# Editing a minibinder against a Duganella RelE/ParE family toxin

The target was a RelE/ParE family toxin from a type II toxin-antitoxin system of Duganella. Its site combined an aromatic strand, acidic helical residues and a C-terminal tail.

Target sequence: MSRVKFDLESDGRFLTSVRDLGAGPEEHIISALEDMSNNLSWSQLICEYHWQEIPVVPTDSFPGANKYYSFILYFSPDEIYEIVALNYAPPDVVCVLARKTRLRT

Starting binder, 93 residues: SDEEDFEELFSEDYLRRFGRDSEVIRENIEHFVGFLRFKRRRGKSKEEIREDGREFMRVLLDFVEENFEDFNEENREDLEENLEEFLDRFLEQ

The predicted pose of the binder on its target:
């Protein structure tokens, strides 16, 4: 069974977005993704991290016709991050953006 | 299993009490479950998961009460009871 590999660099936007969240969030997000990489099955990502396709309108921030997905990292009720990703060929997940989120939808 | 407990405590029939908001409420309950699973996968203790899980419940219940016009204290207490039961079952694993 293949393990998920998180690619933090190939899209080019992810690390800047994480850094913009601050040093604390950056440490938490990067550490978690590195720990998860090669230790998480695809079904665990889908079932345990709220993996879903997101409706993204093509813009300068999301160019092209690629389908975008999100999954959630849940550090505390006040520290929840949505990770926007591309999934070209499982088990590789190309991380695009990180953003802080709340219980909304 | 977590899946069986979810279906028992948060069935489609149960969620119908929330009317048109049932899908959004289900999604937020799924986030609660995701939070518990994340903490467990990160190796947190059962006591830490219980404490953090209860804080997540409070945030979830406040959100639901603030955003759904017909949500009342009885519905809050009922949802809270089921969330607590799910947490207890989750931690027995």
């Amino acid at each position: 069974m293949s393990r998920v590999k998180f690619d933090l660099e190939s899209d080019g936007r992810f690390l800047t977005s994480v850094r913009d969240l601050g040093a604390g969030p950056e440490e938490h997000i990067i550490s978690a993704l590195e720990d998860m990489s090669n230790n998480l099955s695809w079904s665990q990502l889908i079932c345990e991290y709220h993996w879903q396709e997101i409706p993204v309108v093509p813009t300068d921030s999301f160019p092209g016709a690629n389908k975008y997905y999100s999954f959630i990292l849940y550090f505390s009720p006040d520290e929840i991050y949505e990770i926007v990703a591309l999934n070209y060929a499982p088990p590789d997940v190309v991380c695009v953006l990180a953003r802080k989120t709340r219980l909304r939808t | 299993s977590d899946e069986e407990d979810f279906e028992e405590l948060f069935s489609e029939d149960y969620l119908r009490r929330f009317g048109r908001d049932s899908e959004v409420i289900r999604e937020n309950i799924e986030h609660f479950v995701g939070f518990l699973r994340f903490k467990r996968r990160r190796g947190k203790s059962k006591e830490e998961i219980r404490e953090d899980g209860r804080e997540f419940m409070r945030v979830l219940l406040d959100f639901v009460e603030e955003n759904f016009e017909d949500f009342n204290e009885e519905n809050r207490e009922d949802l809270e009871e089921n969330l607590e039961e799910f947490l207890d079952r989750f931690l027995e694993q």

Binder helix 3 lay across target L73 to S76 and reached E48 and Y49, while helix 4 met target P77, I80, L103 and R104. All structures and outcomes here were computed, not measured in an assay.

## H31→Q, F38→V and R41→W

Binder H31 hydrogen-bonded to target Y74, F38 lay against Y49 and L73 to F75, and R41 formed a salt bridge with E48. The edits left the predicted hold far looser than the starting design's. The mutant had no reliable placement, perhaps because several central contacts were disturbed together.

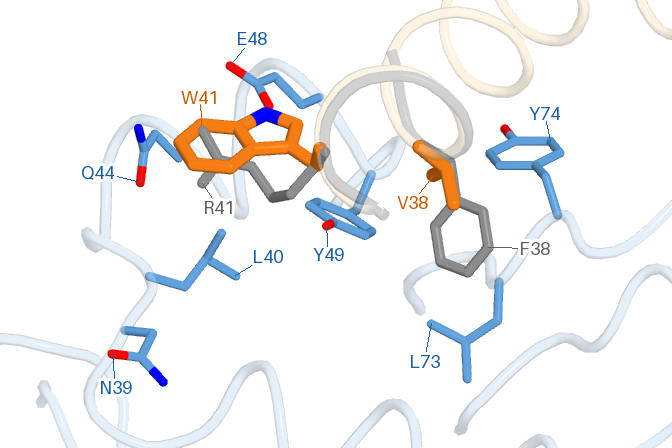
R41→W and F38→V are overlaid on the earlier pose near target E48, Y49 and Y74, with old side chains gray, new ones orange and target residues blue. Each close-up shows one of several predicted models, with close polar atoms joined by dashes; the discussion ignores those that don't recur across predictions.

## N28→F and F56→D

Binder N28 grazed target L103 and R104, while F56 rested against P77, I80 and L103. This mutant was predicted to bind far more loosely than the start. Its position was uncertain, but a carboxylate would plausibly suit those nonpolar neighbors poorly.

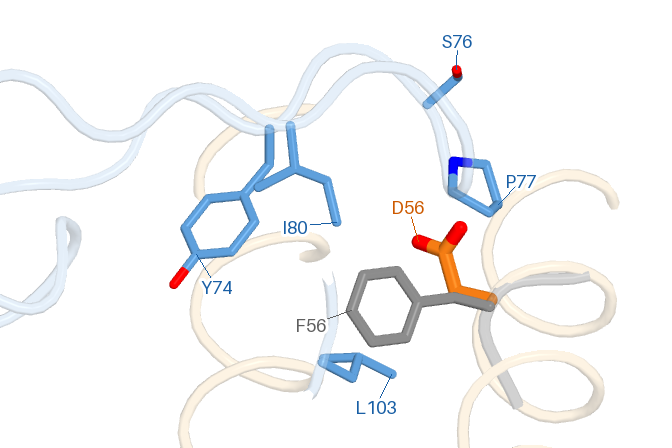
F56→D is overlaid on the earlier pose near target P77, I80 and L103.

## R41→Y and V59→W

Binder R41 touched target L40, E48 and Y49, and V59 touched P77. Computed affinity was far lower than at the start. No dependable arrangement emerged; a lost salt bridge or crowding at P77 may have contributed.

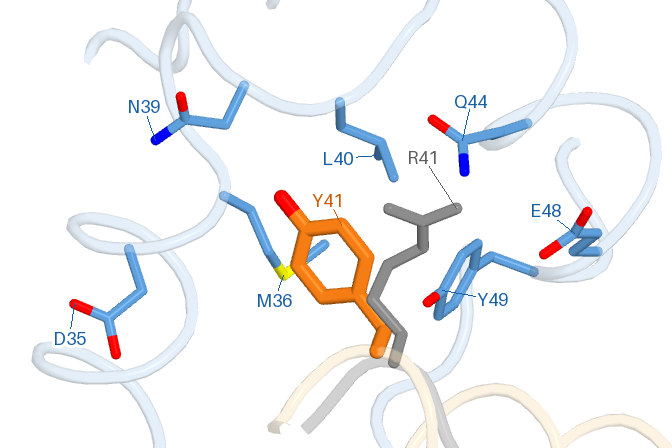
R41→Y is shown with target L40, E48 and Y49.

## F35→W, R37→N and E55→M

Binder F35 contacted target Y74 and S76, R37 hydrogen-bonded to the C47 backbone, and E55 brushed P77. Under these edits, modelled binding was far worse than at the start. The geometry was unresolved, though tryptophan may have been too bulky or asparagine too short.

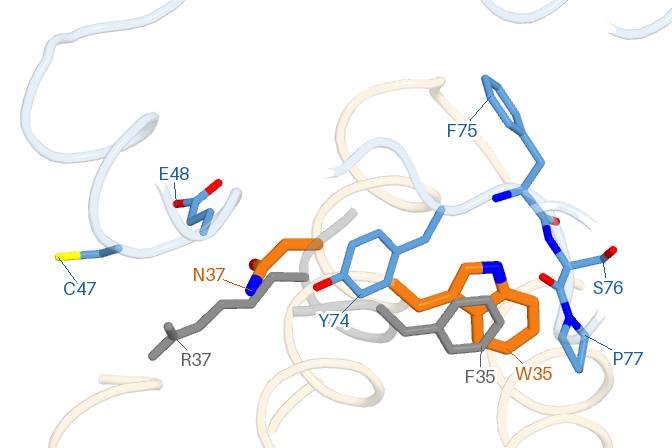
F35→W and R37→N are shown with target C47, E48, Y74 and S76.

## F35→I and F38→L

Binder F35 and F38 together covered target L73 to S76. Replacing both brought a large predicted impairment relative to the start. The mutant could not be placed reliably, suggesting that hydrophobicity alone could not replace at least one of the flat rings.

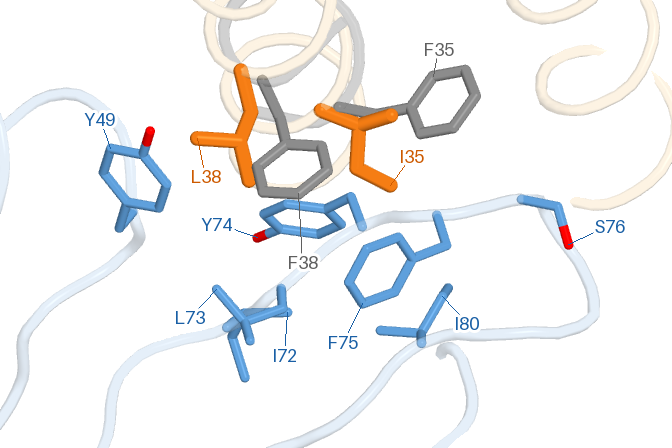
F38→L and F35→I are overlaid on the earlier pose near target Y49, Y74 and F75.

## N28→M and H31→M

Binder N28 skimmed the target's tail, while H31 touched H50, Y74 and L103. The computed verdict was severe impairment, so the start remained the best design so far. No clear binding mode appeared, and methionine's inability to reproduce the hydrogen bond to Y74 was one possible cause.

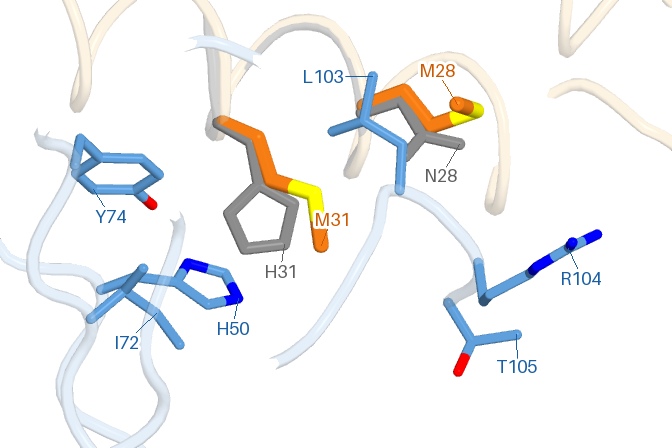
H31→M and N28→M are overlaid on the earlier pose near target H50, Y74 and L103.

## V24→W and R54→K

Binder V24 only grazed target R104, and R54 had no consistent partner on the target. The edits left the predicted hold tighter than the start's, and both were carried forward. W24 reached target T105, and binder R41 gained a hydrogen bond to target Y49. Better coverage of the tail may have helped, although neither edit was tested alone.

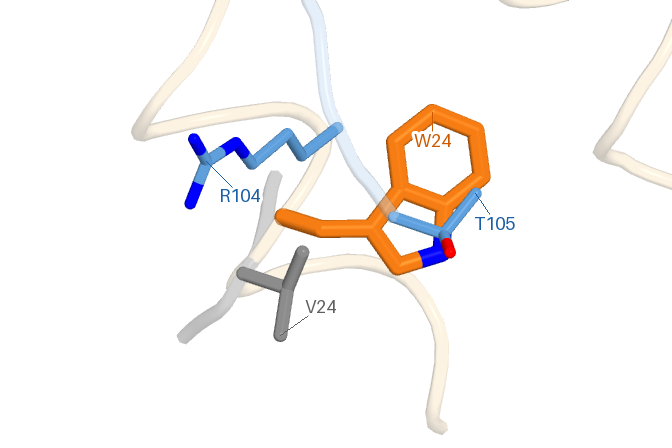
V24→W is shown with target R104 and T105.

## W24→S and H31→Y

Binder W24 leaned on target T105, while H31 touched H50 and L103 and hydrogen-bonded to Y74. This mutant was predicted to bind more tightly than the best design so far and replaced it.

S24 hydrogen-bonded to the backbone of target T105. Y31 nestled against target Y74, I80 and L103 and hydrogen-bonded to R104. Binder N28, F56 and F68 gained contacts with target R104, S76 and T105, respectively, although R41 lost its hydrogen bond to Y49. The larger ring may have bridged strand and tail better, but its share could not be separated from serine's.

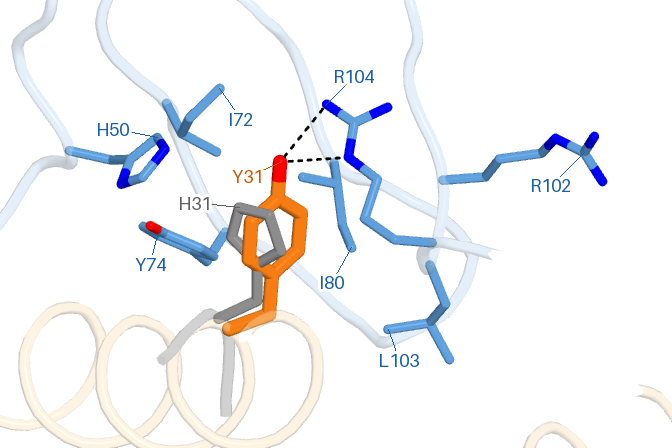
H31→Y is shown with target Y74, I80, L103 and R104.

## Y31→H and R42→F

Binder Y31 spanned the target's strand and tail, while R42 touched A32 and formed a salt bridge with D35. Expected affinity was far lower than for the best design so far. No trustworthy complex emerged. Because earlier designs had accommodated H31, the lost charge pair was the likelier cause.

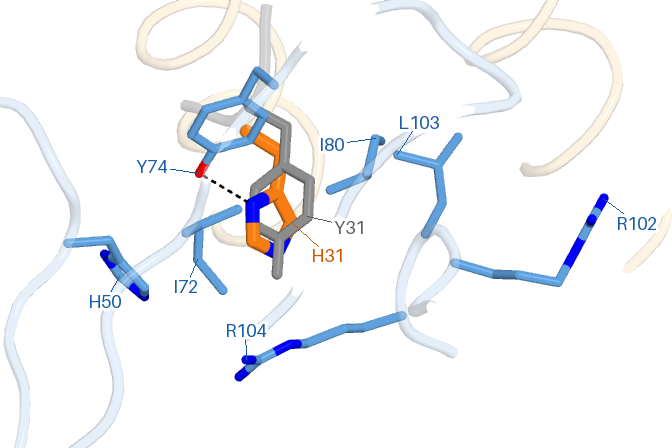
Y31→H is shown with target Y74, I80 and L103.

## F38→A

Binder F38 sat against target Y49, L73, Y74 and F75. Under this single edit, predicted binding was far worse than for the best design so far. The mutant lacked a settled position, probably because a methyl group could not cover this largely aromatic patch.

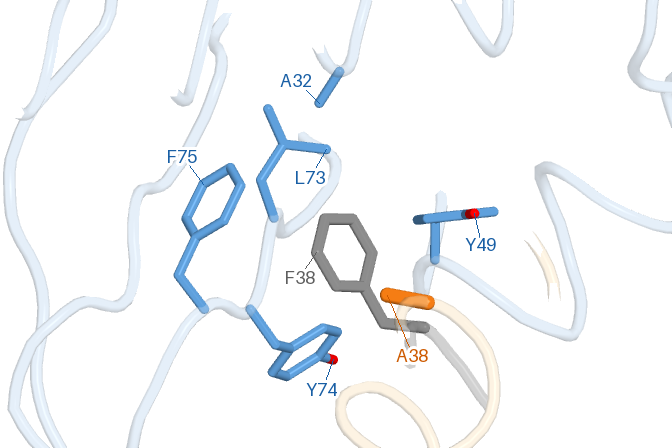
F38→A is shown with target Y49, L73, Y74 and F75.

## L60→F and F63→Q

Binder L60 lightly touched target L103, and F63 lay along L103 to T105. A large computed impairment followed, relative to the best design so far. Placement was uncertain; extra bulk at 60 or loss of the ring at 63 could have unsettled the tail.

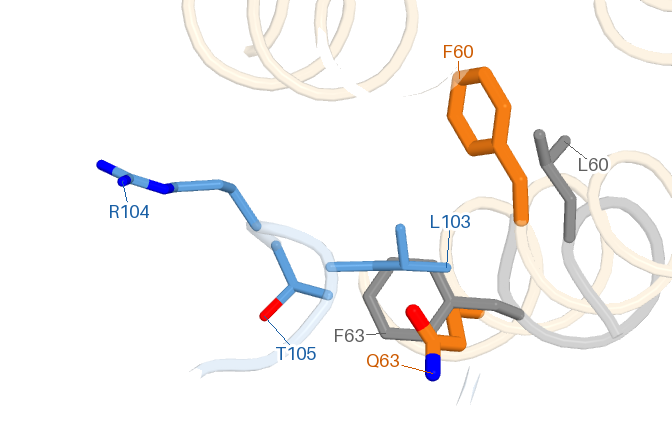
F63→Q and L60→F are shown with target L103, R104 and T105.

## E27→T, F38→I and R41→M

Binder E27 contacted target R104, F38 covered the aromatic patch, and R41 paired with E48. The predicted verdict was severe impairment against the best design so far. No reliable structure resulted. Losing F38 may have sufficed, given the alanine result, but methionine also offered E48 no polar partner.

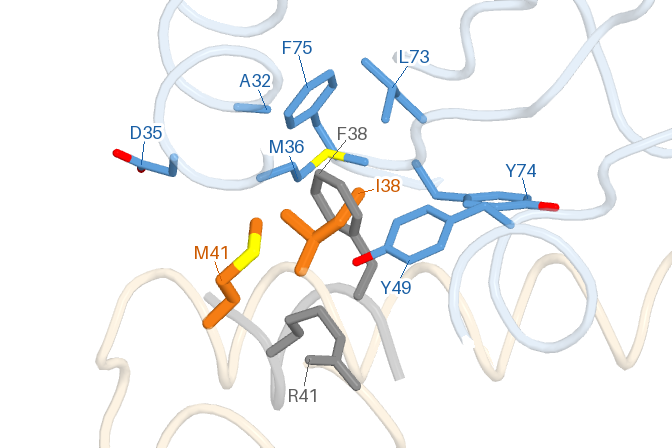
F38→I and R41→M are shown with target Y49, L73, Y74 and F75.

## R41→K, K54→R and N75→D

Binder R41 touched target L40 and Y49 and paired with E48, whereas K54 and N75 made no lasting target contact. The edits left the modelled hold far looser than that of the best design so far. K41 merely brushed target N39, L40, Q44 and Y49, without the salt bridge. Positive charge alone seemed insufficient, though indirect effects of the other edits remained possible.

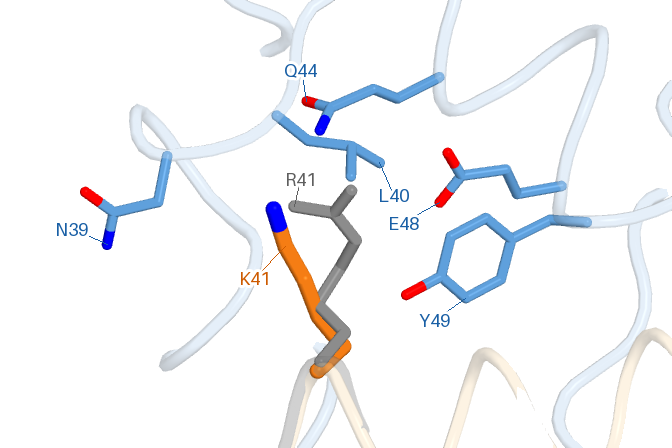
R41→K is shown with target L40, Q44, E48 and Y49.

## E55→A and F56→A

Binder E55 skimmed target P77, while F56 contacted S76, P77 and L103. This mutant was predicted to bind far more loosely than the best design so far. Its arrangement was unresolved. As with the aspartate mutant, removal of the F56 ring was a plausible explanation.

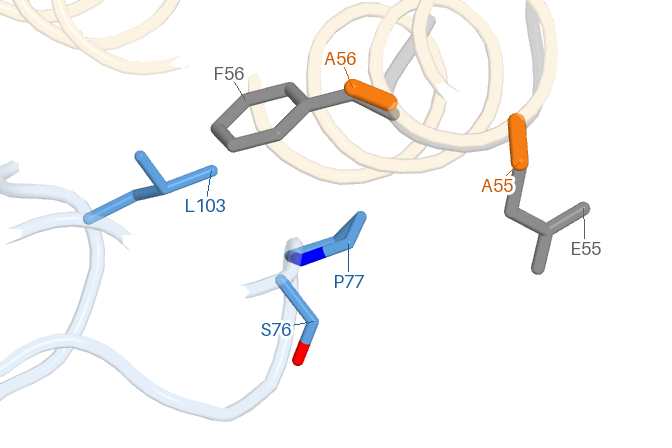
F56→A and E55→A are shown with target S76, P77 and L103.

## S24→Y and N28→W

Binder S24 and N28 hydrogen-bonded to the target backbone at T105 and R104, respectively. Computed affinity was far lower than for the best design so far. Y24 touched R104 and T105, and W28 touched L103, but both hydrogen bonds vanished. Binder F56 and F63 also lost target L103, and F56 lost S76, suggesting that the added bulk displaced the tail.

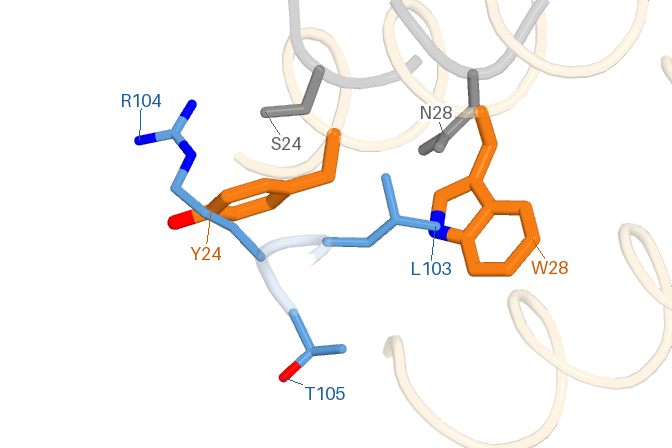
N28→W and S24→Y are shown with target L103, R104 and T105.

## F63→H

Binder F63 rested along target L103, R104 and T105. Under this edit, predicted binding was better than for the best design so far, and histidine was kept. H63 gave up T105 but retained L103 and R104 and hydrogen-bonded to the R104 backbone. Imidazole probably suited the tail by combining a flat ring, which glutamine had lacked, with a polar nitrogen.

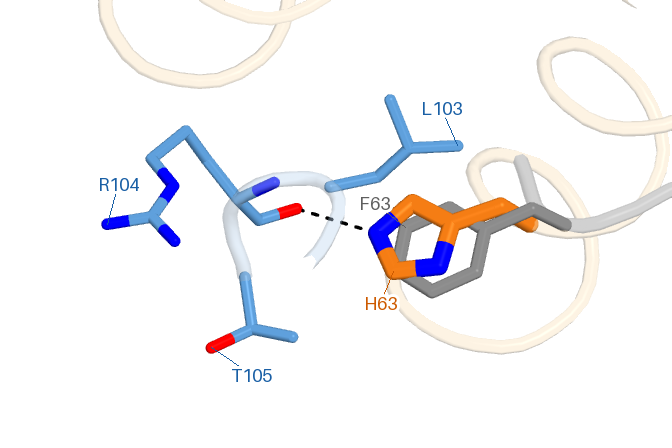
F63→H is shown with target L103, R104 and T105.

## S24→V, Y31→F and R41→H

Binder S24 now only grazed target R104 and T105, Y31 contacted Y74, I80 and L103, and R41 touched L40, Q44 and Y49 while pairing with E48. A predicted enhancement over the best design so far followed, and all three edits were retained.

V24 lay against target R104 and T105, while F31 kept tyrosine's neighbors and added R104. H41 contacted and hydrogen-bonded to target E48 and Y49, suggesting that well-placed polar bonds could replace the salt bridge. Binder F38 gained target A32, and binder E27 lost R104. No edit could be credited individually.

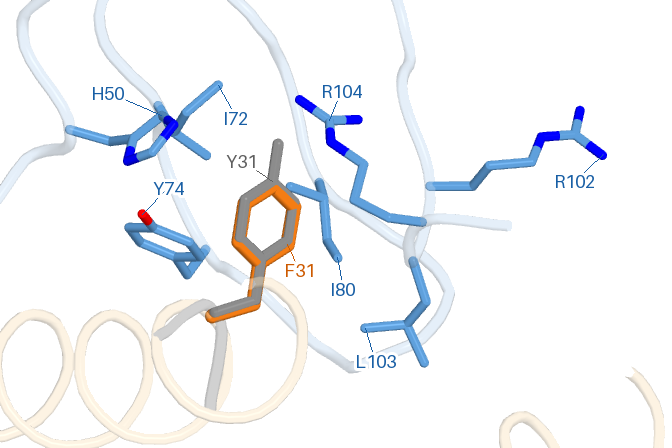
Y31→F is shown with target Y74, I80, L103 and R104.

## H31→F, R41→H, R54→K and F63→H together

The last mutant was the best overall, with far better predicted binding than the start and a confidently modelled interface. Binder position 24 had returned to valine, leaving four net edits.

Final sequence: SDEEDFEELFSEDYLRRFGRDSEVIRENIEFFVGFLRFKRHRGKSKEEIREDGKEFMRVLLDHVEENFEDFNEENREDLEENLEEFLDRFLEQ

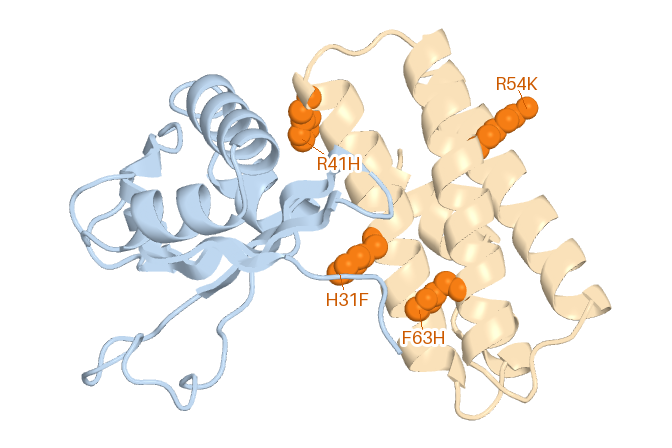
The final complex is shown with the target pale blue, the binder pale orange and the side chains that differ from the start as orange spheres.

## What the target wanted from a binder

The predictions favored an aromatic center: binder F38 against target Y49 and L73 to F75, F35 beside Y74 and S76, F56 against P77 and L103, and phenylalanine or tyrosine at 31. Of these, only F38 was tested alone.

Around that center, they favored specific polar partners: histidine or arginine at binder 41 for target E48, R42 for target D35, and N28 and H63 for the backbone of target R104. Binder position 24 accommodated valine, serine or tryptophan, and the contacts gave no reason to prefer K54.

They disfavored removing the central rings, placing charge at binder 56, losing the polar link to target E48, and adding bulk at binder 28, 59 or 60, although most of these warnings rested on combined edits.